# Substitutions in an antibody Fv against a DUF1653 protein

The target is a DUF1653 domain-containing protein from Cytophagales: MNQKDYLVKATNNKDYNIRLCEILATGSETEACDKIYIIYKTPEGEYLKRVKHFHPMSGAPDVTYEIISSKEFAHYQQQKLI

The starting binder is an antibody Fv: VH: EVQLVESGGGLIQPGGSLRLSCAASGFTFSSYVMSWVRQAPGKGLEWVSVIYLNGNTYYADSVKGRFTISRDNSKNTLYLQMSSLRAEDTAVYYCARDRMQAFRYWGQGTMVTVSS VL: DIQMTQSPFTLSASVGDRVTITCRASQSDESSHNWYQQKPGKAPKLLIYAALILASGVPSRFSGSESGTDFTLTISSLQPEDFATYYCQQSENDIWTFGQGTKVEIK

Residues are numbered sequentially along each chain, not by an antibody scheme. Binder residues are marked heavy or light.

The target site includes a loop from His55 to Pro61 and strands bearing Ile23, Thr26, Ile36, Ile38, Lys52 and Phe54. At the start, heavy CDR-H2 lies along that loop, CDR-H3 reaches target Asp34 and Phe54, and the light chain covers the strands. Every structure and binding outcome here is computed, and none is measured. Each design is made from, and compared with, the best so far, called the baseline.

## Design 1: heavy M100F, light Q27Y and S31N

Heavy Met100 rests against target Asp34 and Phe54, light Gln27 grazes target Asp5, and light Ser31 makes a backbone hydrogen bond to target Lys52. The predicted outcome of replacing all three is an improvement in binding.

Heavy Phe100 adds target Ile36, which light Tyr49 now also touches. Light Tyr27 lies against target Asp5 and Tyr6, and light Asn31 keeps the bond. The new rings probably bury more surface, though no substitution is isolated. All three are carried forward.

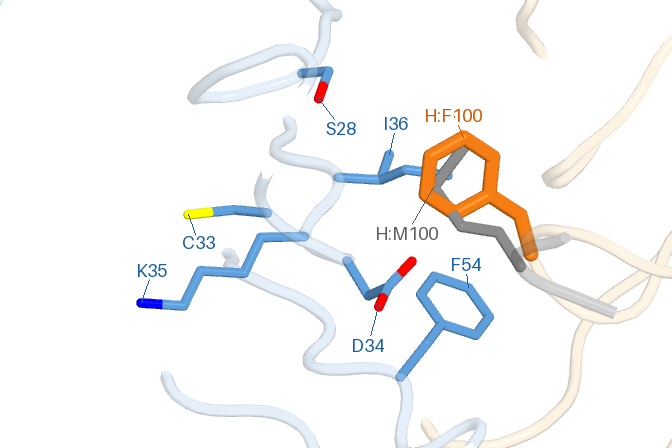
Heavy M100F beside target Asp34, Ile36 and Phe54, with the old side chain gray, the new one orange and the target's residues blue. Dashes in these pictures mark polar contacts in a single prediction; the text follows the consensus of the predictions, so the two can differ.

## Design 2: heavy L53Y and F100L, light D29E

Heavy Leu53 contacts target Pro56 and Met57, heavy Phe100 covers target Ile36 and Phe54, and light Asp29 hydrogen-bonds to target Arg50, Lys52 and Tyr65. The prediction for these substitutions is a large loss of affinity.

No reliable binding pose emerges, so contacts cannot identify the cause. The baseline stands.

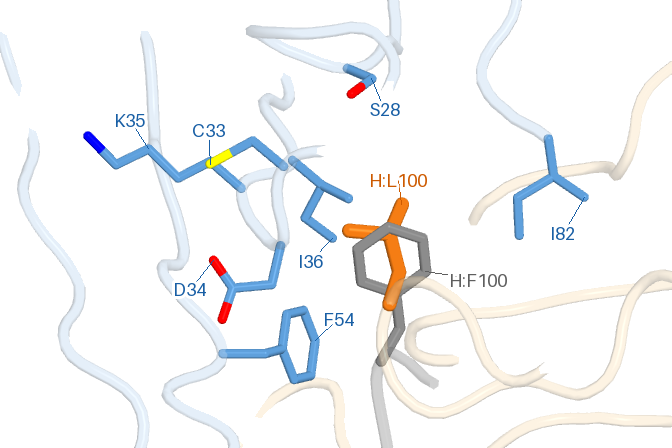
Heavy F100L with target Asp34, Ile36 and Phe54.

## Design 3: heavy Y58D, light D29Y and Y49R

Heavy Tyr58 has no consistent target contact. Light Asp29 makes the bonds just described, and light Tyr49, a framework residue, touches target Ile36. With these substitutions, modelled binding weakens sharply.

The complex is too uncertain to interpret. A charge beside nonpolar target Ile36, or a ring in place of light Asp29, could be costly. None is kept.

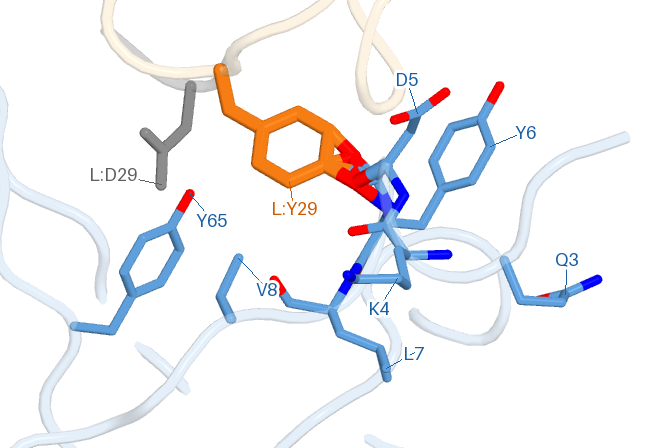
Light D29Y with target Asp5, Tyr6, Val8 and Tyr65.

## Design 4: heavy L53Q, light Y27V and I53V

Heavy Leu53 meets target Pro56 and Met57, light Tyr27 meets target Asp5 and Tyr6, and light Ile53 meets target Thr26 and Ile36. The model estimates that these substitutions greatly diminish binding.

It cannot place the binder reliably. Each change removes nonpolar surface from a contact, which may explain the loss, and the baseline is retained.

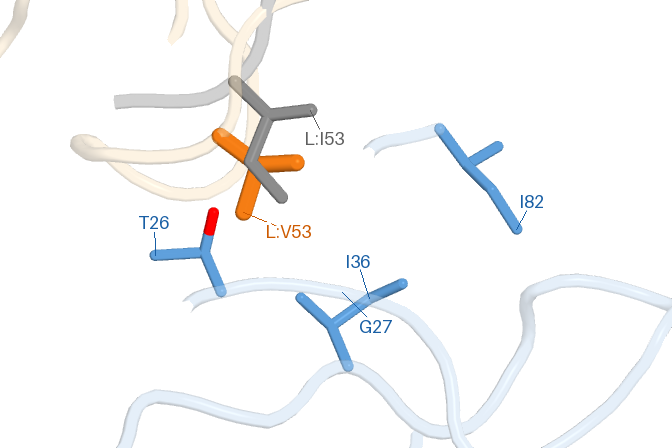
Light I53V with target Thr26, Gly27 and Ile36.

## Design 5: light E30K

One change is made in CDR-L1, where light Glu30 brushes target Lys52, Pro61, Asp62 and Val63. The computed outcome for binding is an improvement.

Light Lys30 keeps these faint contacts except that with target Asp62, and heavy Phe100 gains target Cys33. No salt bridge appears, so the benefit may come from removing a negative charge near target Asp62. This design becomes the baseline.

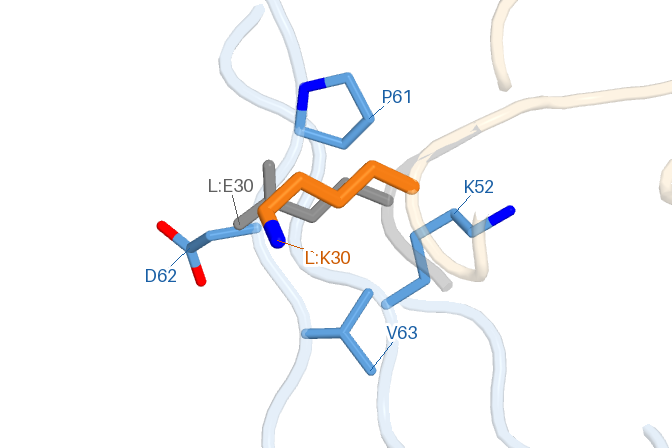
Light E30K with target Lys52, Pro61, Asp62 and Val63.

## Design 6: heavy Y52H, N54E and R99I

Heavy Tyr52 lies across target Pro56, Ser58 and Gly59. Heavy Asn54 and Arg99 hydrogen-bond to the backbones of target Met57 and Cys33, respectively. The predicted result is a large loss of affinity.

The binder shifts. Heavy His52 only grazes target Gly59, the other two new residues make no consistent contact, and heavy Leu53 and Asn56 lose their hydrogen bonds to the target loop. A loosened hold on that loop probably outweighs the contacts gained elsewhere. The substitutions are discarded.

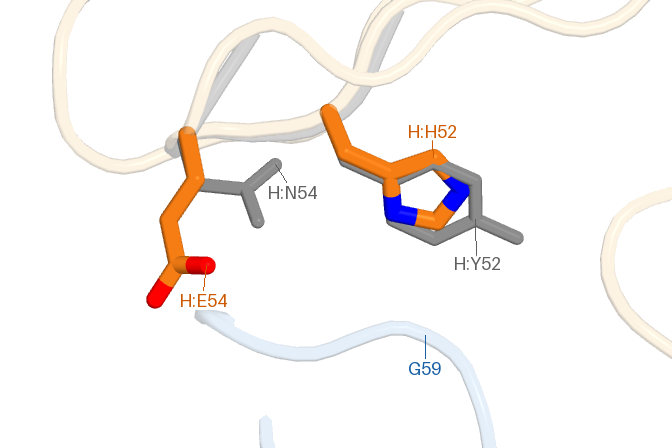
Heavy Y52H and N54E near target Gly59, with the old binder laid onto the new pose.

## Design 7: light Y27M and Y49W

Light Tyr27 contacts target Asp5 and Tyr6, while light Tyr49 contacts target Ile36. With both replaced, predicted binding weakens greatly.

Light Met27 reaches target Tyr6 and Ile18, and light Trp49 reaches target Cys33 and Ile36. However, the binder moves, and heavy Val33, Tyr52 and Leu53 lose interactions with target Pro56. The new light-chain packing may be incompatible with the heavy chain's hold on the loop. The baseline stands.

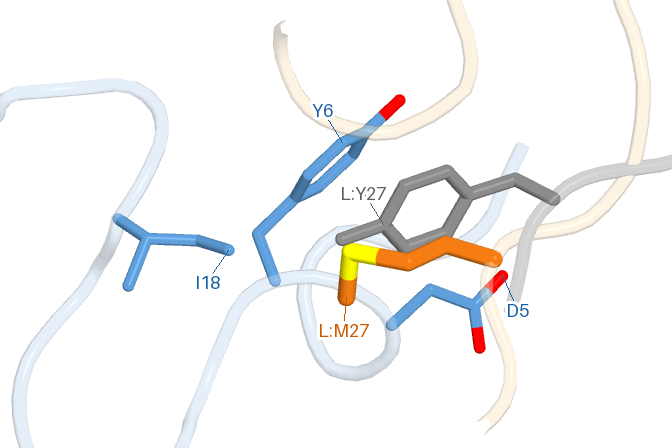
Light Y27M with target Asp5, Tyr6 and Ile18.

## Design 8: heavy F100K, light Y49S

Heavy Phe100 touches target Cys33, Asp34, Ile36 and Phe54, sharing Ile36 with light Tyr49. By the model's estimate, replacing both rings greatly diminishes binding.

Heavy Lys100 bonds to the backbone of target Ala32 but leaves Ile36, and light Ser49 has no consistent contact. The heavy chain again slips from target Pro56. The two rings may help seat the Fv by covering target Ile36, a task ill suited to polar side chains. Both rings stay.

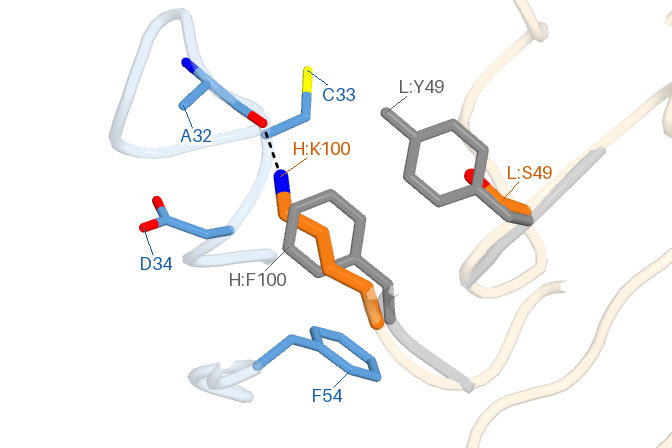
Heavy F100K and light Y49S near target Ala32, Asp34 and Phe54, with the old binder laid onto the new pose.

## Design 9: heavy Y52D, light D29T

Heavy Tyr52 covers the target loop, while light Asp29 touches target Val63 and hydrogen-bonds to Lys52 and Tyr65. The predicted outcome of changing both is a steep decline in binding.

No dependable pose is available to apportion the loss, although two separate anchors may be weakened at once. Neither substitution is kept.

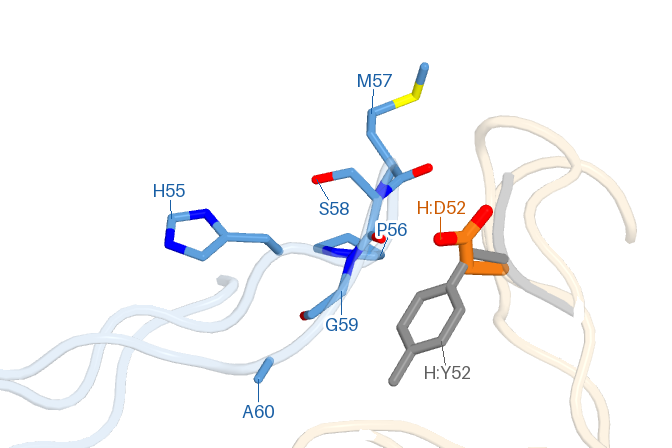
Heavy Y52D beside target His55 to Ala60, with the variant laid onto the earlier design's pose.

## Design 10: light N93S

Light Asn93, in CDR-L3, makes no lasting contact with the target. The prediction for serine here is essentially no change in affinity.

Light Ser93 just reaches target Ala60, and heavy Phe100 loses target Cys33. Neither small polar residue seems to contribute much, and the baseline keeps asparagine.

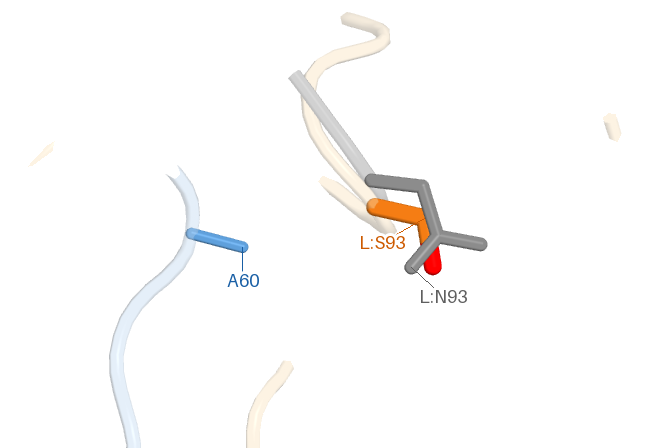
Light N93S with target Ala60.

## Design 11: heavy Y52Q, light K30Y and N93V

Heavy Tyr52 rests on the target loop, light Lys30 skims target Lys52, Pro61 and Val63, and light Asn93 has no regular partner. With these substitutions, computed binding weakens sharply.

The binder's position is uncertain. Heavy Tyr52 has the most contact to lose, but its effect cannot be separated from the others. The baseline is unchanged.

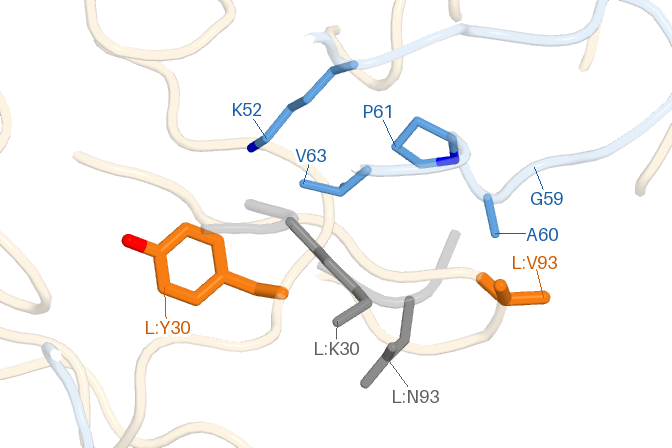
Light K30Y and N93V with target Lys52, Ala60, Pro61 and Val63.

## Design 12: heavy N54G, light D94N

Heavy Asn54 contacts target Met57 and Ser58, bonding to the Met57 backbone through both its side chain and its main chain. Light Asp94 bonds to the backbone of target Ala60. The model estimates that the pair of substitutions boosts binding.

Heavy Gly54 retains only the main-chain bond. Light Asn94 keeps its bond and adds packing against target Gly59 and Ala60. Glycine may ease the CDR-H2 turn, or a neutral amide may be easier to bury than a carboxylate. Both enter the baseline.

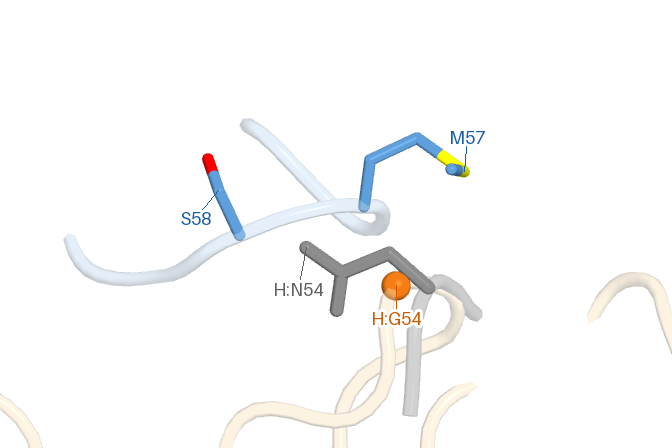
Heavy N54G with target Met57 and Ser58.

## Design 13: heavy Y52T

Heavy Tyr52, which spans target Pro56, Ser58 and Gly59, is now changed alone. The modelled outcome is a large decline in binding.

Heavy Thr52 gains a hydrogen bond to the backbone of target Met57 but loses the ring's packing. Heavy Asn56 and light Asn94 also lose their bonds to the loop. A broad ring appears to support this whole region, consistent with the losses in designs carrying histidine, aspartate or glutamine here. Tyrosine stays.

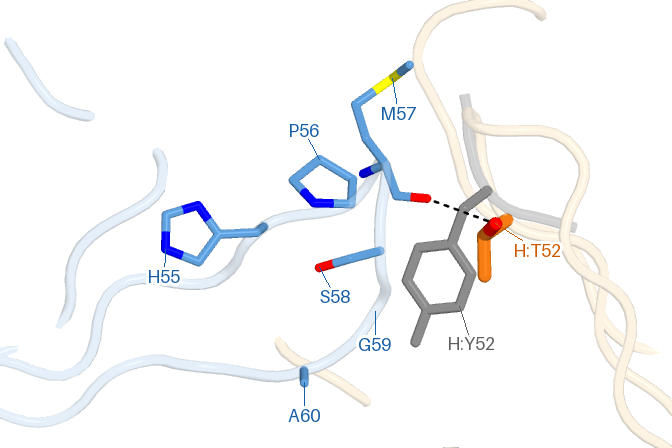
Heavy Y52T with target Pro56, Met57, Ser58 and Gly59.

## Design 14: light Y27Q, D29G and L52I

Light Tyr27 touches target Asp5 and Tyr6, light Asp29 engages target Lys52, Val63 and Tyr65, and light Leu52 touches target Thr26. The predicted result is a large loss of affinity.

Light Gln27 makes no consistent contact, and light Gly29 lacks the former hydrogen bonds. Light Ile52 contacts target Ile23, Thr26 and Ile38, so the two CDR-L1 changes are the likelier cause. None is carried forward.

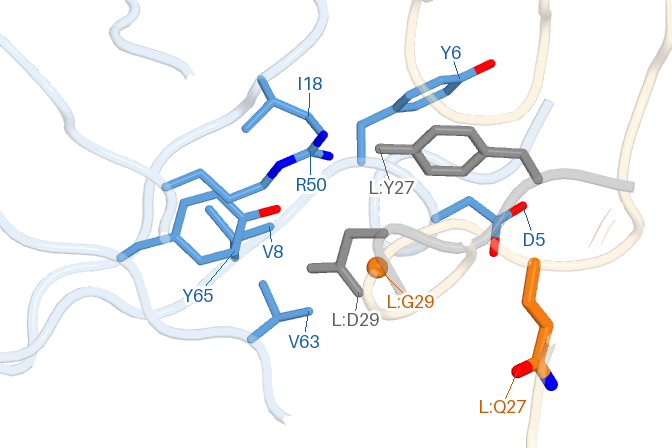
Light D29G and Y27Q with target Asp5, Tyr6, Val63 and Tyr65.

## Design 15: light S32Y

Light Ser32 sits in faint contact with target Lys52 and Phe54. With tyrosine in its place, predicted binding weakens greatly.

The ring lies against target Lys52, but light Asp29 loses target Val63 and light Asn94 loses target Ala60. There is probably too little room for it without displacing other contacts. The baseline keeps serine.

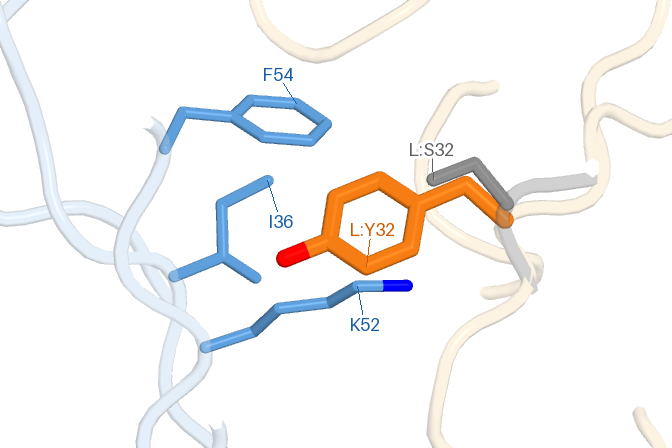
Light S32Y with target Ile36, Lys52 and Phe54.

## Design 16: heavy R99Q, light S28K and A50G

Heavy Arg99 forms a salt bridge with target Asp34 and bonds to the backbones of target Glu31 and Cys33. Light Ser28 has no consistent contact, and light Ala50 touches target Ile36. The model estimates that these substitutions boost binding.

Heavy Gln99 lies against target Asp34 and hydrogen-bonds to it, light Lys28 meets target Asp5, and light Gly50 only grazes target Ile36. Heavy Phe100 gains target Lys35, light Tyr27 gains target Ile18, and light Tyr49 bonds to target Ser28. Favorable charge near target Asp5 and closer seating may offset the lost salt bridge, though individual contributions are unresolved. All three join the baseline.

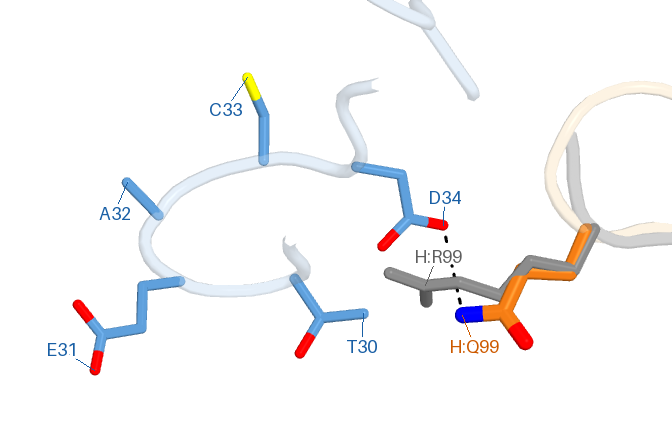
Heavy R99Q with target Glu31, Cys33 and Asp34.

## Design 17: heavy G55L, light K30R and Y49I

Heavy Gly55 grazes target Met57, and light Lys30 skims target Lys52, Pro61 and Val63. Light Tyr49 contacts target Ile36 and bonds to target Ser28. The computed outcome of the three changes is a decline in binding.

Heavy Leu55 finds no regular partner, light Arg30 behaves much like lysine, and light Ile49 merely brushes target Ile82. Losing the tyrosine's contacts is a plausible cause, although heavy Asn56 and Gln99 also lose their bonds to target Ser58 and Asp34. The baseline stands.

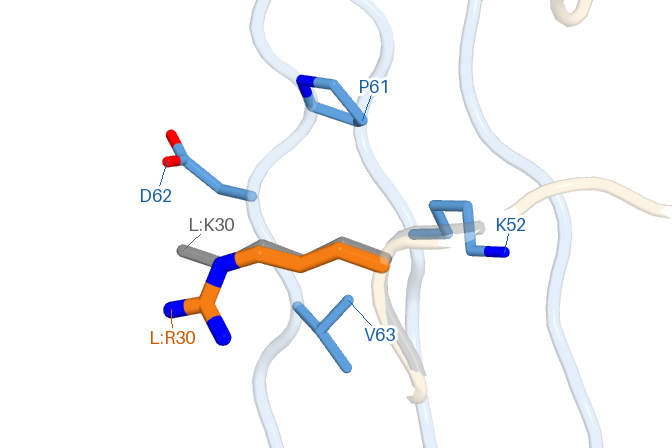
Light K30R with target Lys52, Pro61, Asp62 and Val63.

## Design 18: light L52S

Light Leu52 sits among target Ile23, Thr26 and Ile38. The prediction for serine here is a large loss of affinity.

Light Ser52 keeps only slight contact with target Thr26, and heavy Gln99 loses target Asp34. This patch appears to need a sizable nonpolar side chain, a reading consistent with the contacts isoleucine makes in design 14. Leucine is retained.

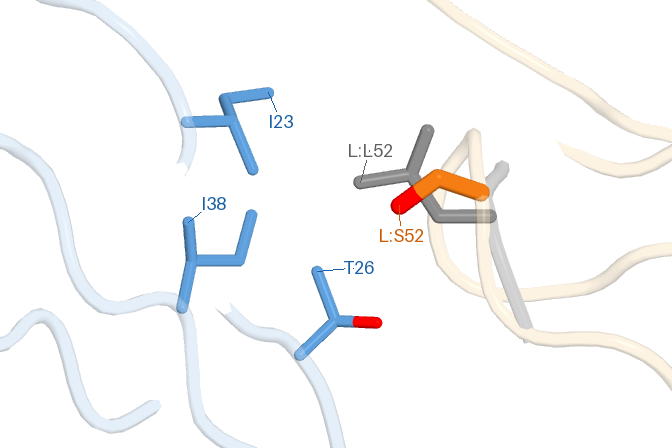
Light L52S with target Ile23, Thr26 and Ile38.

## The resulting binder

The best overall is design 16: VH: EVQLVESGGGLIQPGGSLRLSCAASGFTFSSYVMSWVRQAPGKGLEWVSVIYLGGNTYYADSVKGRFTISRDNSKNTLYLQMSSLRAEDTAVYYCARDQFQAFRYWGQGTMVTVSS VL: DIQMTQSPFTLSASVGDRVTITCRASYKDKNSHNWYQQKPGKAPKLLIYGALILASGVPSRFSGSESGTDFTLTISSLQPEDFATYYCQQSENNIWTFGQGTKVEIK

It carries heavy N54G, R99Q and M100F with light Q27Y, S28K, E30K, S31N, A50G and D94N. It is predicted to bind far better than the starting Fv, and its interface is modelled with confidence.

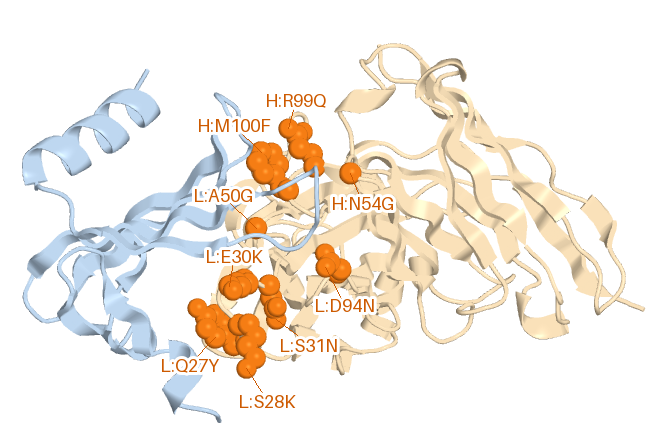
The whole final complex, with the target pale blue, the binder pale orange and side chains that differ from the start as orange spheres.

## What this target wants from a binder

The predictions favor a firm hold on the target loop from Pro56 to Ala60, with a tyrosine ring at heavy position 52 and hydrogen bonds from heavy Leu53, Gly54 and Asn56 and light Asn94. On the strands, they favor nonpolar cover: light Leu52 over target Ile23 and Ile38, and the rings of heavy Phe100 and light Tyr49 over target Ile36. At the edges, they favor light Tyr27 and Lys28 near target Asp5, light Asp29 bonded to target Tyr65, and heavy Gln99 bonded to target Asp34.

Most of these preferences rest on combined substitutions. The clearest, from single changes, are to keep heavy Tyr52 and light Leu52, to keep light position 32 small, and to prefer lysine to glutamate at light position 30. The predictions disfavor trading broad packing for a small polar group, or adding bulk that gains a local contact while loosening the hold on the target loop.